# Mutating a minibinder against an archaeal cofactor biosynthesis protein

The target was an archaeal dinitrogenase iron-molybdenum cofactor biosynthesis domain-containing protein, possibly represented here by a single domain.

Target sequence: MTGDKGRVAISATGASIEGEMDHHFGRCRCFAIAEGEHMLTIENTARDASEGAGVKAAQLMIDNRVDVVITGSLGPKASQVLEEAGIRSFVGISGKVADVLERYRKGRLEASSGDSRDRDVQRKDRDDSLRTH

Starting minibinder, 94 residues: DHYSFLASLLDDDDDDDGDDEEWLKNVSSIKINKLQLIEINGLRLVLFTLTDKKGKTKPLTESYRFIRVMPRVVKDPKKRKLLKRIEKEVKKAQ

The predicted pose of the binder on its target:
């Protein structure tokens, strides 16, 4: 029974697992944190920060011993903090919290780095640039 | 609201926030007051005090893991140097 070991945080609009994800990592209303069969919701105390909400939210993930973050958008400084802490992130995800958690547990989310969105342009050209058309 | 001092060193744009620059130039000592384990979630906290060259103190609480992360993500050399001093003192005290 090892497939769902880590603590997974999903940025959320409320406490209900049937509710929707909240899109912005640093300004979301709360985080749904799941580990095994347990789930809890914590308020995002970084949400009202005048500056640095993303880095504060990343600190909140570290301080809650989160292993994986699933969210819609993630700023570059927050991404750096999560990555340095060894926390994986899935970005560009939307939908209901319950559905997203299920997809993660079944291995149906694609992993992404914190710089997010860049999935192709840079890395592909590295190998192809050796070849001329 | 209880902002982490360390998180504020990265938060943006760090473009000469006067108070932060004053502390960066003036920290003369770092004292690790307590290492505390929070049982509910296993969080390790470090309570520590920065003292500046005029003798003013700033007591702080930060998680151990965050203390280890921040010197690796902050790019400003002066801030990074302070963060590495804090990390070094915490490692000596553990």
């Amino acid at each position: 029974m090892t497939g769902d070991k880590g603590r997974v945080a999903i940025s959320a609009t409320g406490a209900s697992i049937e509710g929707e994800m909240d899109h912005h990592f640093g300004r979301c209303r709360c985080f749904a944190i799941a580990e095994g069969e347990h789930m809890l919701t914590i308020e995002n105390t970084a949400r009202d920060a005048s500056e640095g909400a993303g880095v504060k939210a990343a600190q909140l993930m570290i301080d809650n011993r989160v292993d994986v973050v699933i969210t819609g958008s993630l700023g570059p400084k927050a991404s750096q903090v999560l990555e340095e802490a060894g926390i994986r992130s899935f970005v560009g995800i939307s939908g209901k919290v319950a559905d997203v958690l299920e997809r993660y547990r079944k291995g149906r989310l694609e992993a992404s780095s914190g710089d997010s969105r860049d999935r192709d342009v840079q890395r592909k050209d590295r190998d192809d640039s050796l070849r001329t058309h | 609201d209880h902002y982490s001092f360390l998180a504020s060193l990265l938060d943006d744009d760090d473009d000469d926030d006067g108070d932060d620059e004053e502390w960066l130039k003036n920290v003369s000592s770092i004292k690790i007051n307590k290492l505390q384990l929070i049982e509910i979630n296993g969080l390790r906290l470090v309570l520590f005090t920065l003292t500046d060259k005029k003798g003013k103190t700033k007591p702080l609480t930060e998680s151990y893991r965050f203390i280890r992360v921040m010197p690796r993500v902050v790019k400003d050399p002066k801030k990074r140097k302070l963060l590495k001093r804090i990390e070094k003192e915490v490692k000596k005290a553990q």

The site was mostly helical. On the target, nonpolar Val55, Ile62, Val81 and Ala85 lay among polar and charged residues, including Glu51, Lys56, Gln59, Asp63, Lys77, Gln80 and Glu84. The binder met this surface with its N-terminal segment, parts of strands 3 and 4, a loop at position 41 and helix 3.

All structures and outcomes here were predictions, with no measured affinity behind them. Each trial mutated the best design so far, called the parent sequence, and was compared with it.

## Trial 1: Leu43→Tyr and Arg72→Tyr

Leu43→Tyr in strand 3, paired with Arg72→Tyr in helix 3, gave a large predicted loss. Leu43 had rested against target Asp63, and Arg72 had formed a salt bridge with target Glu84. The variant could not be placed reliably on the target. Losing the charge pair and crowding position 43 were both plausible causes, but the trial did not separate them.

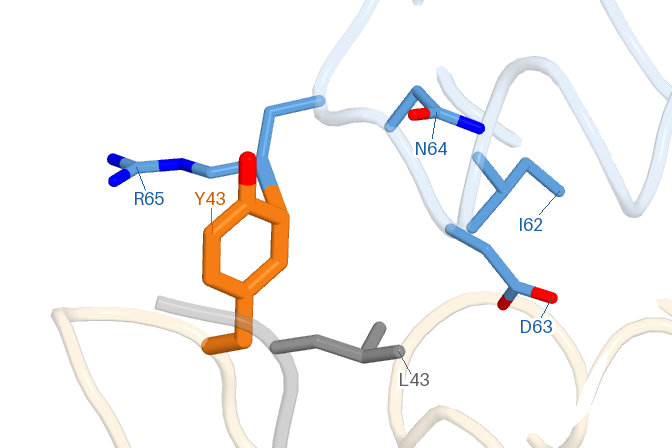
Leu43→Tyr beside target Ile62, Asp63, Asn64 and Arg65, with the old side chain gray, the new one orange and target residues blue. Throughout, dashed lines are the polar contacts of just the one model drawn; only those that persist from model to model count as bonds in the text.

## Trial 2: Leu60→Ala

Leu60→Ala in strand 4 came out behind in the prediction. Neither side chain touched the target consistently. Elsewhere, binder Leu10 lost its backbone hydrogen bond to target Lys77, and binder Asp11 no longer sat near target Glu51. The leucine may have supported the binder's own fold, so that trimming it shifted the interface indirectly.

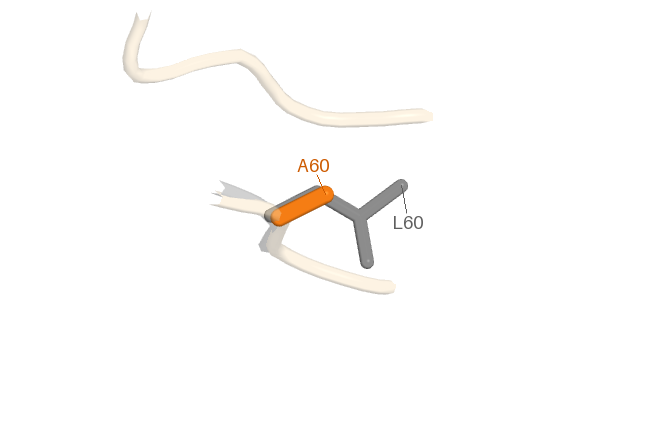
Leu60→Ala, with the old binder superimposed on the new pose and no target residue near enough to draw.

## Trial 3: Val69→Leu and Arg72→Gln

A large predicted loss followed Val69→Leu and Arg72→Gln, both in helix 3. Val69 had nestled against target Val81, Glu84 and Ala85, beside the Arg72 salt bridge. No dependable binding mode emerged. Leucine may have been too long for that spot, and neutral glutamine could not supply the charge, but their separate effects remained unknown.

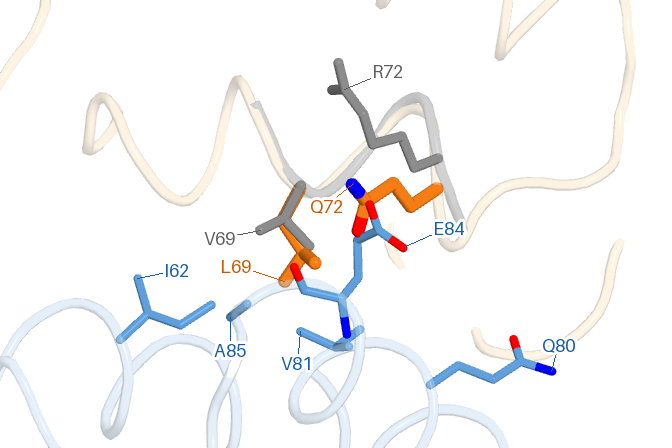
Val69→Leu and Arg72→Gln overlaid on the parent pose, near target Ile62, Gln80, Val81, Glu84 and Ala85.

## Trial 4: Val73→Ser

With Val73→Ser in helix 3, the design came out far behind in the prediction. Valine had lain against target Gln80, Val81 and Glu84, whereas the serine variant had no trustworthy placement. A small polar side chain probably gave up nonpolar packing that helped seat the helix.

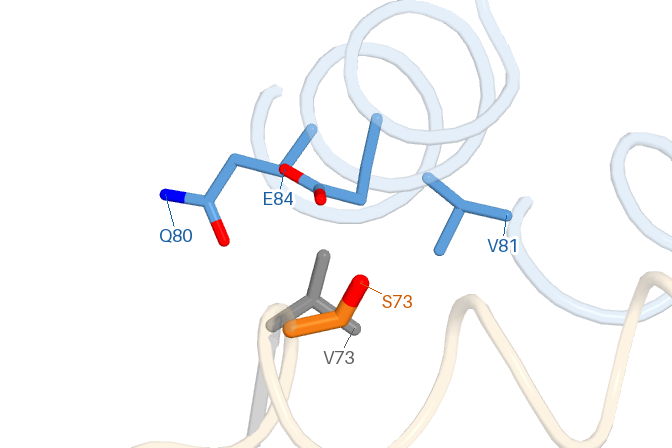
Val73→Ser overlaid on the parent pose, beside target Gln80, Val81 and Glu84.

## Trial 5: Asn41→Asp

The loop mutation Asn41→Asp produced a predicted loss. Asn41 had made a backbone hydrogen bond to target Arg65, which Asp41 only grazed. An acid near an arginine might have seemed attractive, but no salt bridge appeared, and the loop may have shifted away from its hydrogen-bonding geometry.

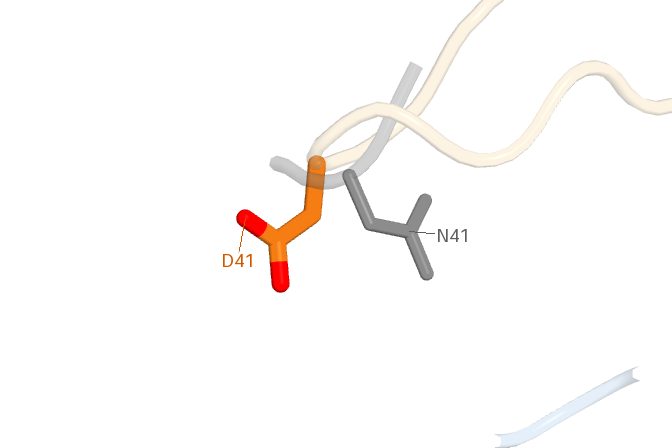
Asn41→Asp, with the old binder superimposed on the new pose and no target residue in drawing range.

## Trial 6: Leu10→Phe

Leu10→Phe, in the loop after helix 1, came out about level in the prediction and was not kept. Phenylalanine leaned on target Val55 and Lys77 as leucine had, although the backbone hydrogen bond to Lys77 was gone. The position appeared to have room for a ring without benefiting from bulk alone.

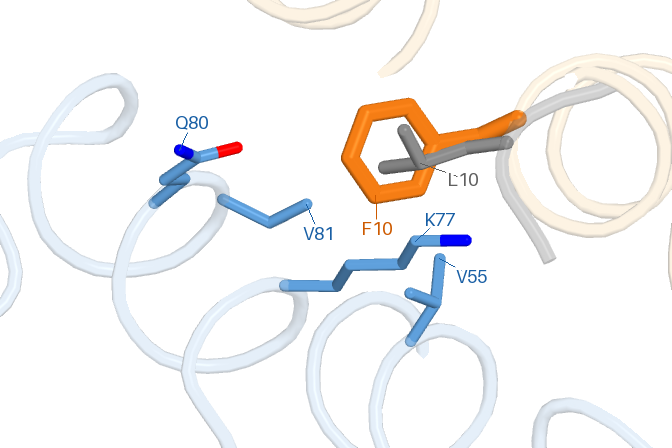
Leu10→Phe among target Val55, Lys77, Gln80 and Val81.

## Trial 7: Asp12→Ser and Arg72→Tyr

Combining Asp12→Ser with Arg72→Tyr brought a large predicted loss. Loop residue Asp12 had only brushed target Lys77, while Arg72 had both packed and paired with target Glu84. The variant's position on the target was uncertain. Every variant lacking Arg72 had fallen far behind, which suggested that the salt bridge mattered, although each had carried a second mutation.

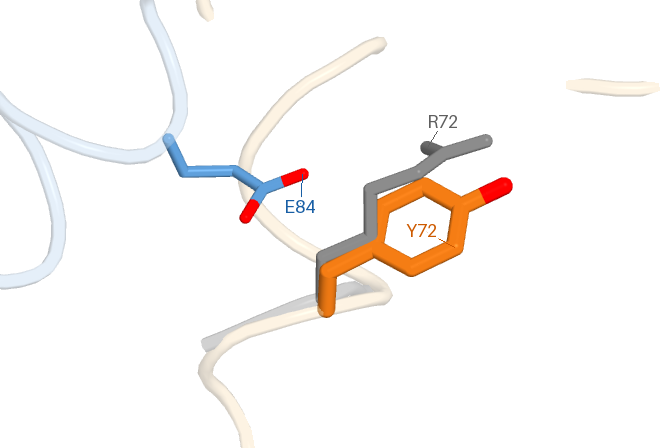
Arg72→Tyr overlaid on the parent pose, next to target Glu84.

## Trial 8: Ala7→Val

Ala7→Val in helix 1 put the design far behind in the prediction. Alanine had sat against target Lys56, and with valine no reliable complex was modelled. The space may have admitted little more than a methyl group, or the β-branched valine may have unsettled the helix.

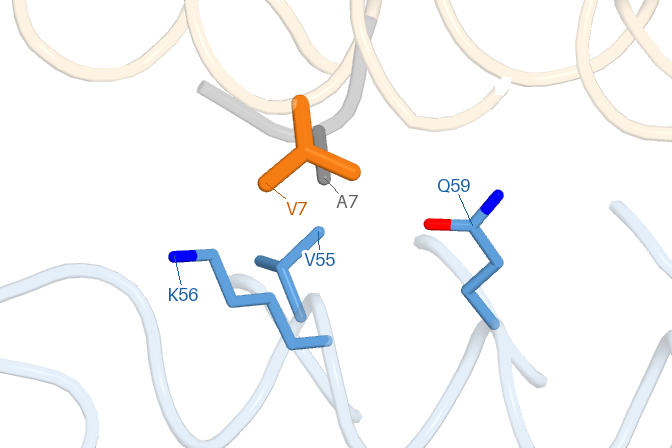
Ala7→Val facing target Val55, Lys56 and Gln59.

## Trial 9: Glu62→Lys

The charge reversal Glu62→Lys in strand 4 led to a large predicted loss. Glutamate had hydrogen-bonded to target Gln59, and the variant found no convincing pose. Lysine could not accept a hydrogen bond as a carboxylate did, and nearby target Lys56 may also have repelled it.

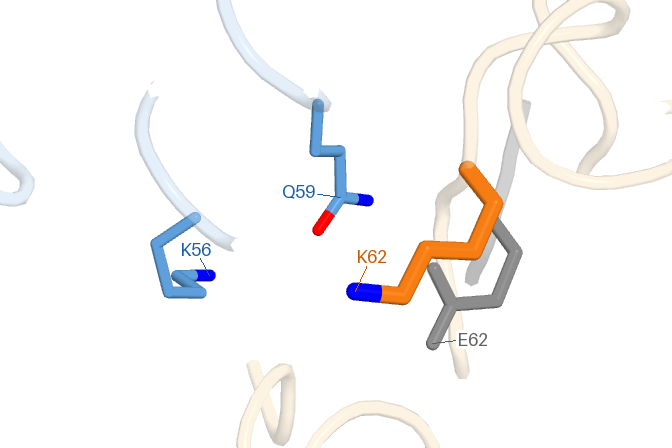
Glu62→Lys overlaid on the parent pose, near target Lys56 and Gln59.

## Trial 10: Leu10→Tyr and Asp13→Gly

The loop mutations Leu10→Tyr and Asp13→Gly gave a predicted gain and entered the parent sequence. Tyr10 retained leucine's contacts with target Val55 and Lys77, including the backbone hydrogen bond. It also reached target Val81 and hydrogen-bonded to target Gln80. Position 13 made no lasting contact before or after.

A ring with a hydroxyl, which phenylalanine lacked, plausibly suited this partly polar patch. However, glycine also removed a charge and allowed more backbone freedom, so neither mutation could be credited alone.

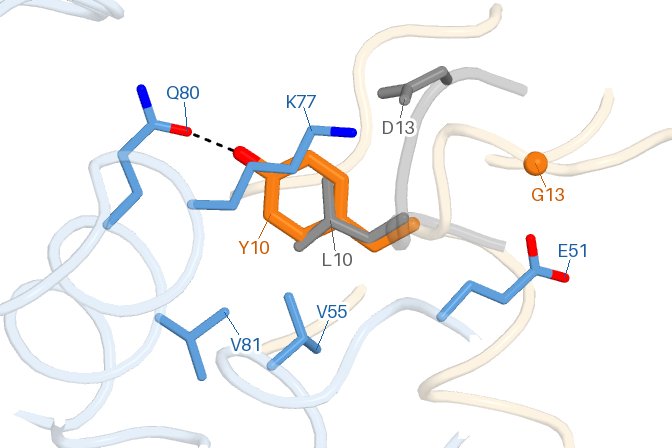
Leu10→Tyr and Asp13→Gly with target Glu51, Val55, Lys77, Gln80 and Val81.

## Trial 11: Ser63→Lys

Ser63→Lys in strand 4 came out far behind the new parent sequence in the prediction. Serine had hydrogen-bonded to target Asp63, and the lysine variant could not be positioned with confidence. Despite its complementary charge, lysine was probably too long to replace a short, close hydrogen bond.

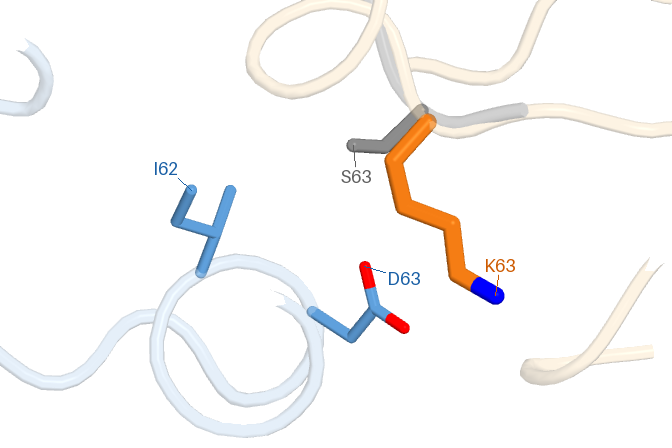
Ser63→Lys beside target Ile62 and Asp63.

## Trial 12: Arg65→Tyr and Phe66→Ile

The predicted loss was large for Arg65→Tyr with Phe66→Ile in the binder's helix 3. Both original residues had touched target Ile62. Binder Arg65 had also hydrogen-bonded to the backbone of target Ala85, and Phe66 had lain against target Gln59. No reliable pose remained, perhaps because the arginine's reach, the flat ring at position 66, or both were needed.

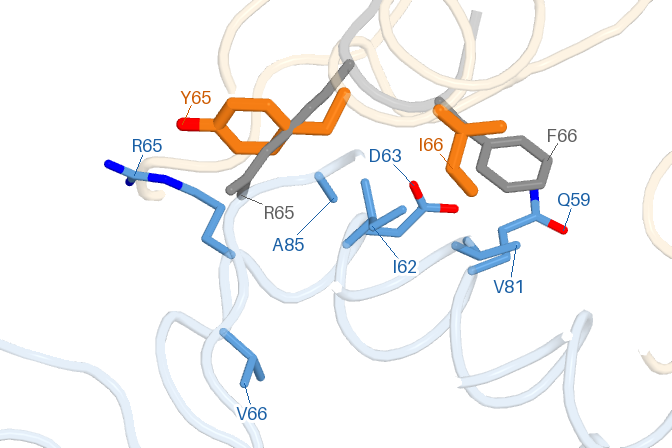
Arg65→Tyr and Phe66→Ile overlaid on the parent pose, with target residues including Gln59, Ile62, Val81 and Ala85.

## Trial 13: Ser4→Gly

Ser4→Gly in the N-terminal loop came out ahead in the prediction and was carried forward. Serine's hydrogen bond to target Gln59 disappeared, and glycine only skimmed target Lys56 and Gln59. Meanwhile, binder Tyr3 left Lys56, settled against Gln59 and gained a hydrogen bond to target Asp63. Glycine's small size or flexibility probably let its neighbour find a better position, outweighing the lost bond.

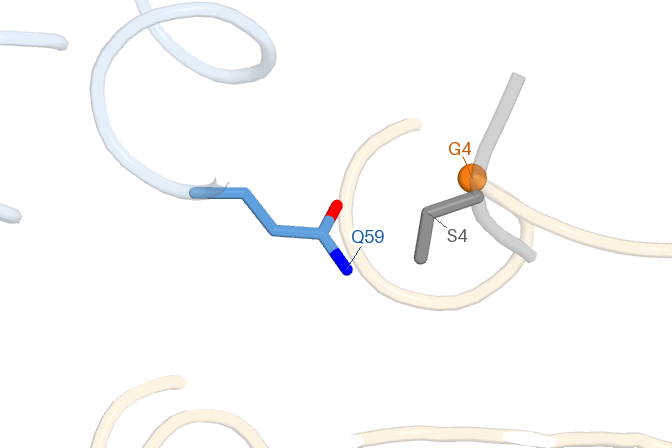
Ser4→Gly next to target Gln59.

## Trial 14: Glu62→Ala and Phe66→Tyr

Together, Glu62→Ala and Phe66→Tyr caused a large predicted loss. Both original side chains had engaged target Gln59, with Phe66 also touching target Ile62, and the variant's binding mode was unresolved. Alanine removed a hydrogen-bond acceptor, while tyrosine may have pushed a hydroxyl into tight packing. Either could have accounted for the result.

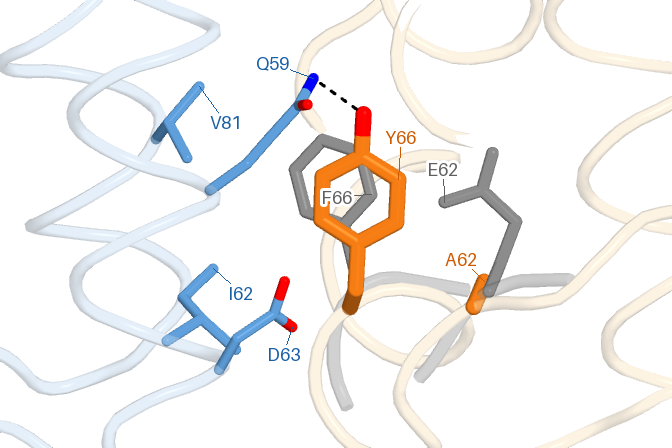
Phe66→Tyr and Glu62→Ala near target Gln59, Ile62, Asp63 and Val81.

## Trial 15: Tyr3→His and Tyr10→Leu

Tyr3→His with the reversion Tyr10→Leu left the prediction essentially unchanged, so the parent sequence kept both tyrosines. His3 gave up the contacts with target Gln59 and Asp63 and scarcely reached target Thr45. Leu10 held on to target Val55 and Lys77 but lost Gln80 and Val81, while binder Asp11 gained contact with target Gly52.

The contacts did not readily explain the tie. It suggested that the tyrosines were dispensable in this background, and cautioned against assigning the gain in trial 10 to Tyr10.

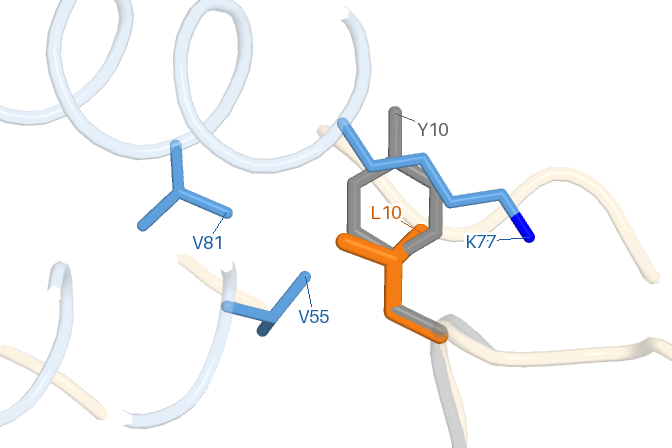
Tyr10→Leu near target Val55, Lys77 and Val81, with the old binder superimposed on the new pose.

## Trial 16: Asp15→Gly and Pro71→Ile

A predicted gain came from Asp15→Gly in the acidic loop and Pro71→Ile in helix 3, and both joined the parent sequence. Asp15 had sat near the like-charged target Glu51, whereas glycine made no persistent contact. Neither residue at position 71 engaged the target steadily, but binder Met70 now touched target Val81 and binder Val73 ceased to. Relief of repulsion, a more regular helix without proline, or both may have contributed.

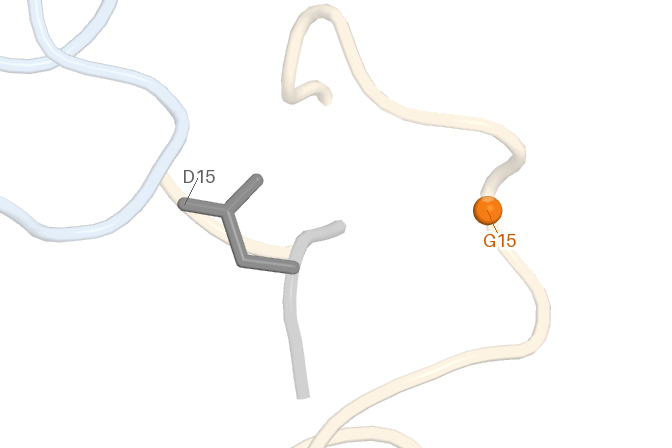
Asp15→Gly, with the old binder superimposed on the new pose and no target residue close enough to show.

## Trial 17: Ile40→Lys

Ile40→Lys in strand 2 brought neither a clear predicted gain nor a loss, and was not retained. Neither residue made steady contact with the target, which probably explained why so different a side chain was tolerated.

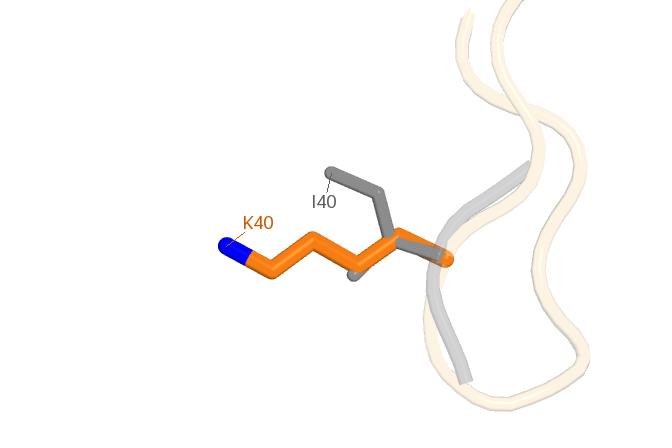
Ile40→Lys, with no target residue near enough to draw.

## Trial 18: Ala7→His and Phe66→Val

The variant carrying Ala7→His and Phe66→Val came out far behind in the prediction. Ala7 had fitted against target Val55 and Lys56, and Phe66 against target Gln59 and Ile62. No credible complex emerged. Histidine may have crowded position 7, as valine possibly had, while Val66 offered less packing surface than a ring. The two effects were not separated.

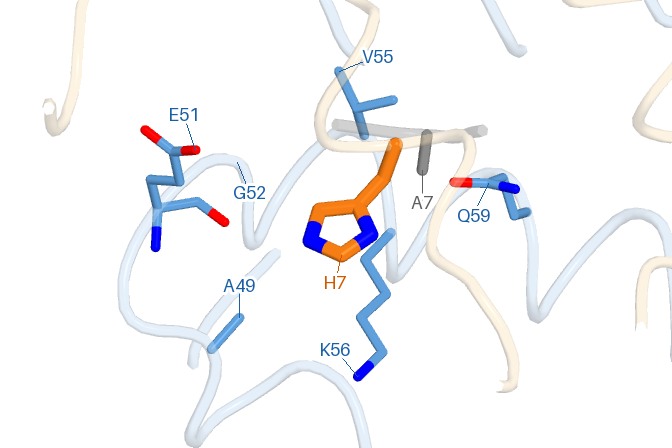
Ala7→His among target residues including Glu51, Gly52, Val55, Lys56 and Gln59.

## The final design

The best design came from trial 16 and stood far ahead of the start in the prediction, with a confidently modelled interface. It carried Ser4→Gly, Leu10→Tyr, Asp13→Gly, Asp15→Gly and Pro71→Ile.

Final sequence: DHYGFLASLYDDGDGDDGDDEEWLKNVSSIKINKLQLIEINGLRLVLFTLTDKKGKTKPLTESYRFIRVMIRVVKDPKKRKLLKRIEKEVKKAQ

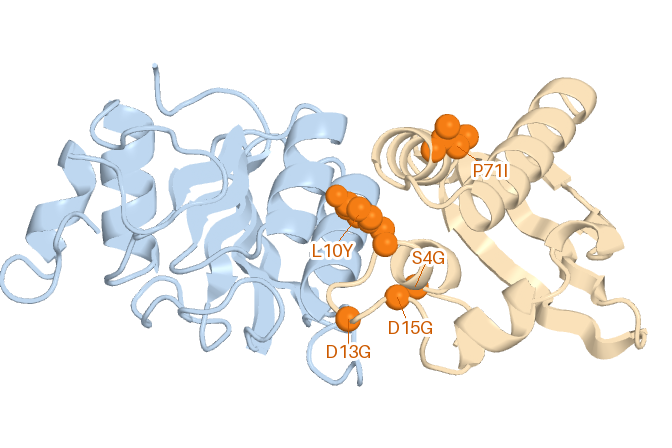
The whole final complex, with the target pale blue, the binder pale orange and side chains that differ from the start as orange spheres.

## What the predictions favored against this target

The predictions favored a nonpolar face on binder helix 3, with Phe66 against target Gln59 and Ile62, and Val69, Met70 and Val73 over the patch formed by target Gln80, Val81, Glu84 and Ala85. Around it, binder Arg72 paired with target Glu84, and binder Arg65 bonded to the backbone of target Ala85. Of these binder residues, only Val73 was tested alone.

Nearby, the preferred binder residues were an acceptor, Glu62, for target Gln59, a short Ser63 for target Asp63, and a neutral Asn41 by target Arg65. Binder Leu43 added packing on Asp63. Toward the N-terminus, the predictions favored glycine at position 4 and a small alanine at 7. Position 10 accepted leucine or an aromatic ring against target Val55 and Lys77. In the final model, Tyr10 packed there without its earlier hydrogen bonds, and Tyr3 bonded to target Asp63 and the Leu60 backbone. Glycines at 13 and 15 and isoleucine at 71 were favored only as members of pairs.

The predictions argued against added bulk at binder position 7, lysine at 62 or 63, serine at 73, aspartate at 41 and trimming Leu60. They also disfavored every combination that replaced Phe66 or Arg72. The predicted gains came from adjusting loops and positions beside the interface while leaving its central side chains in place.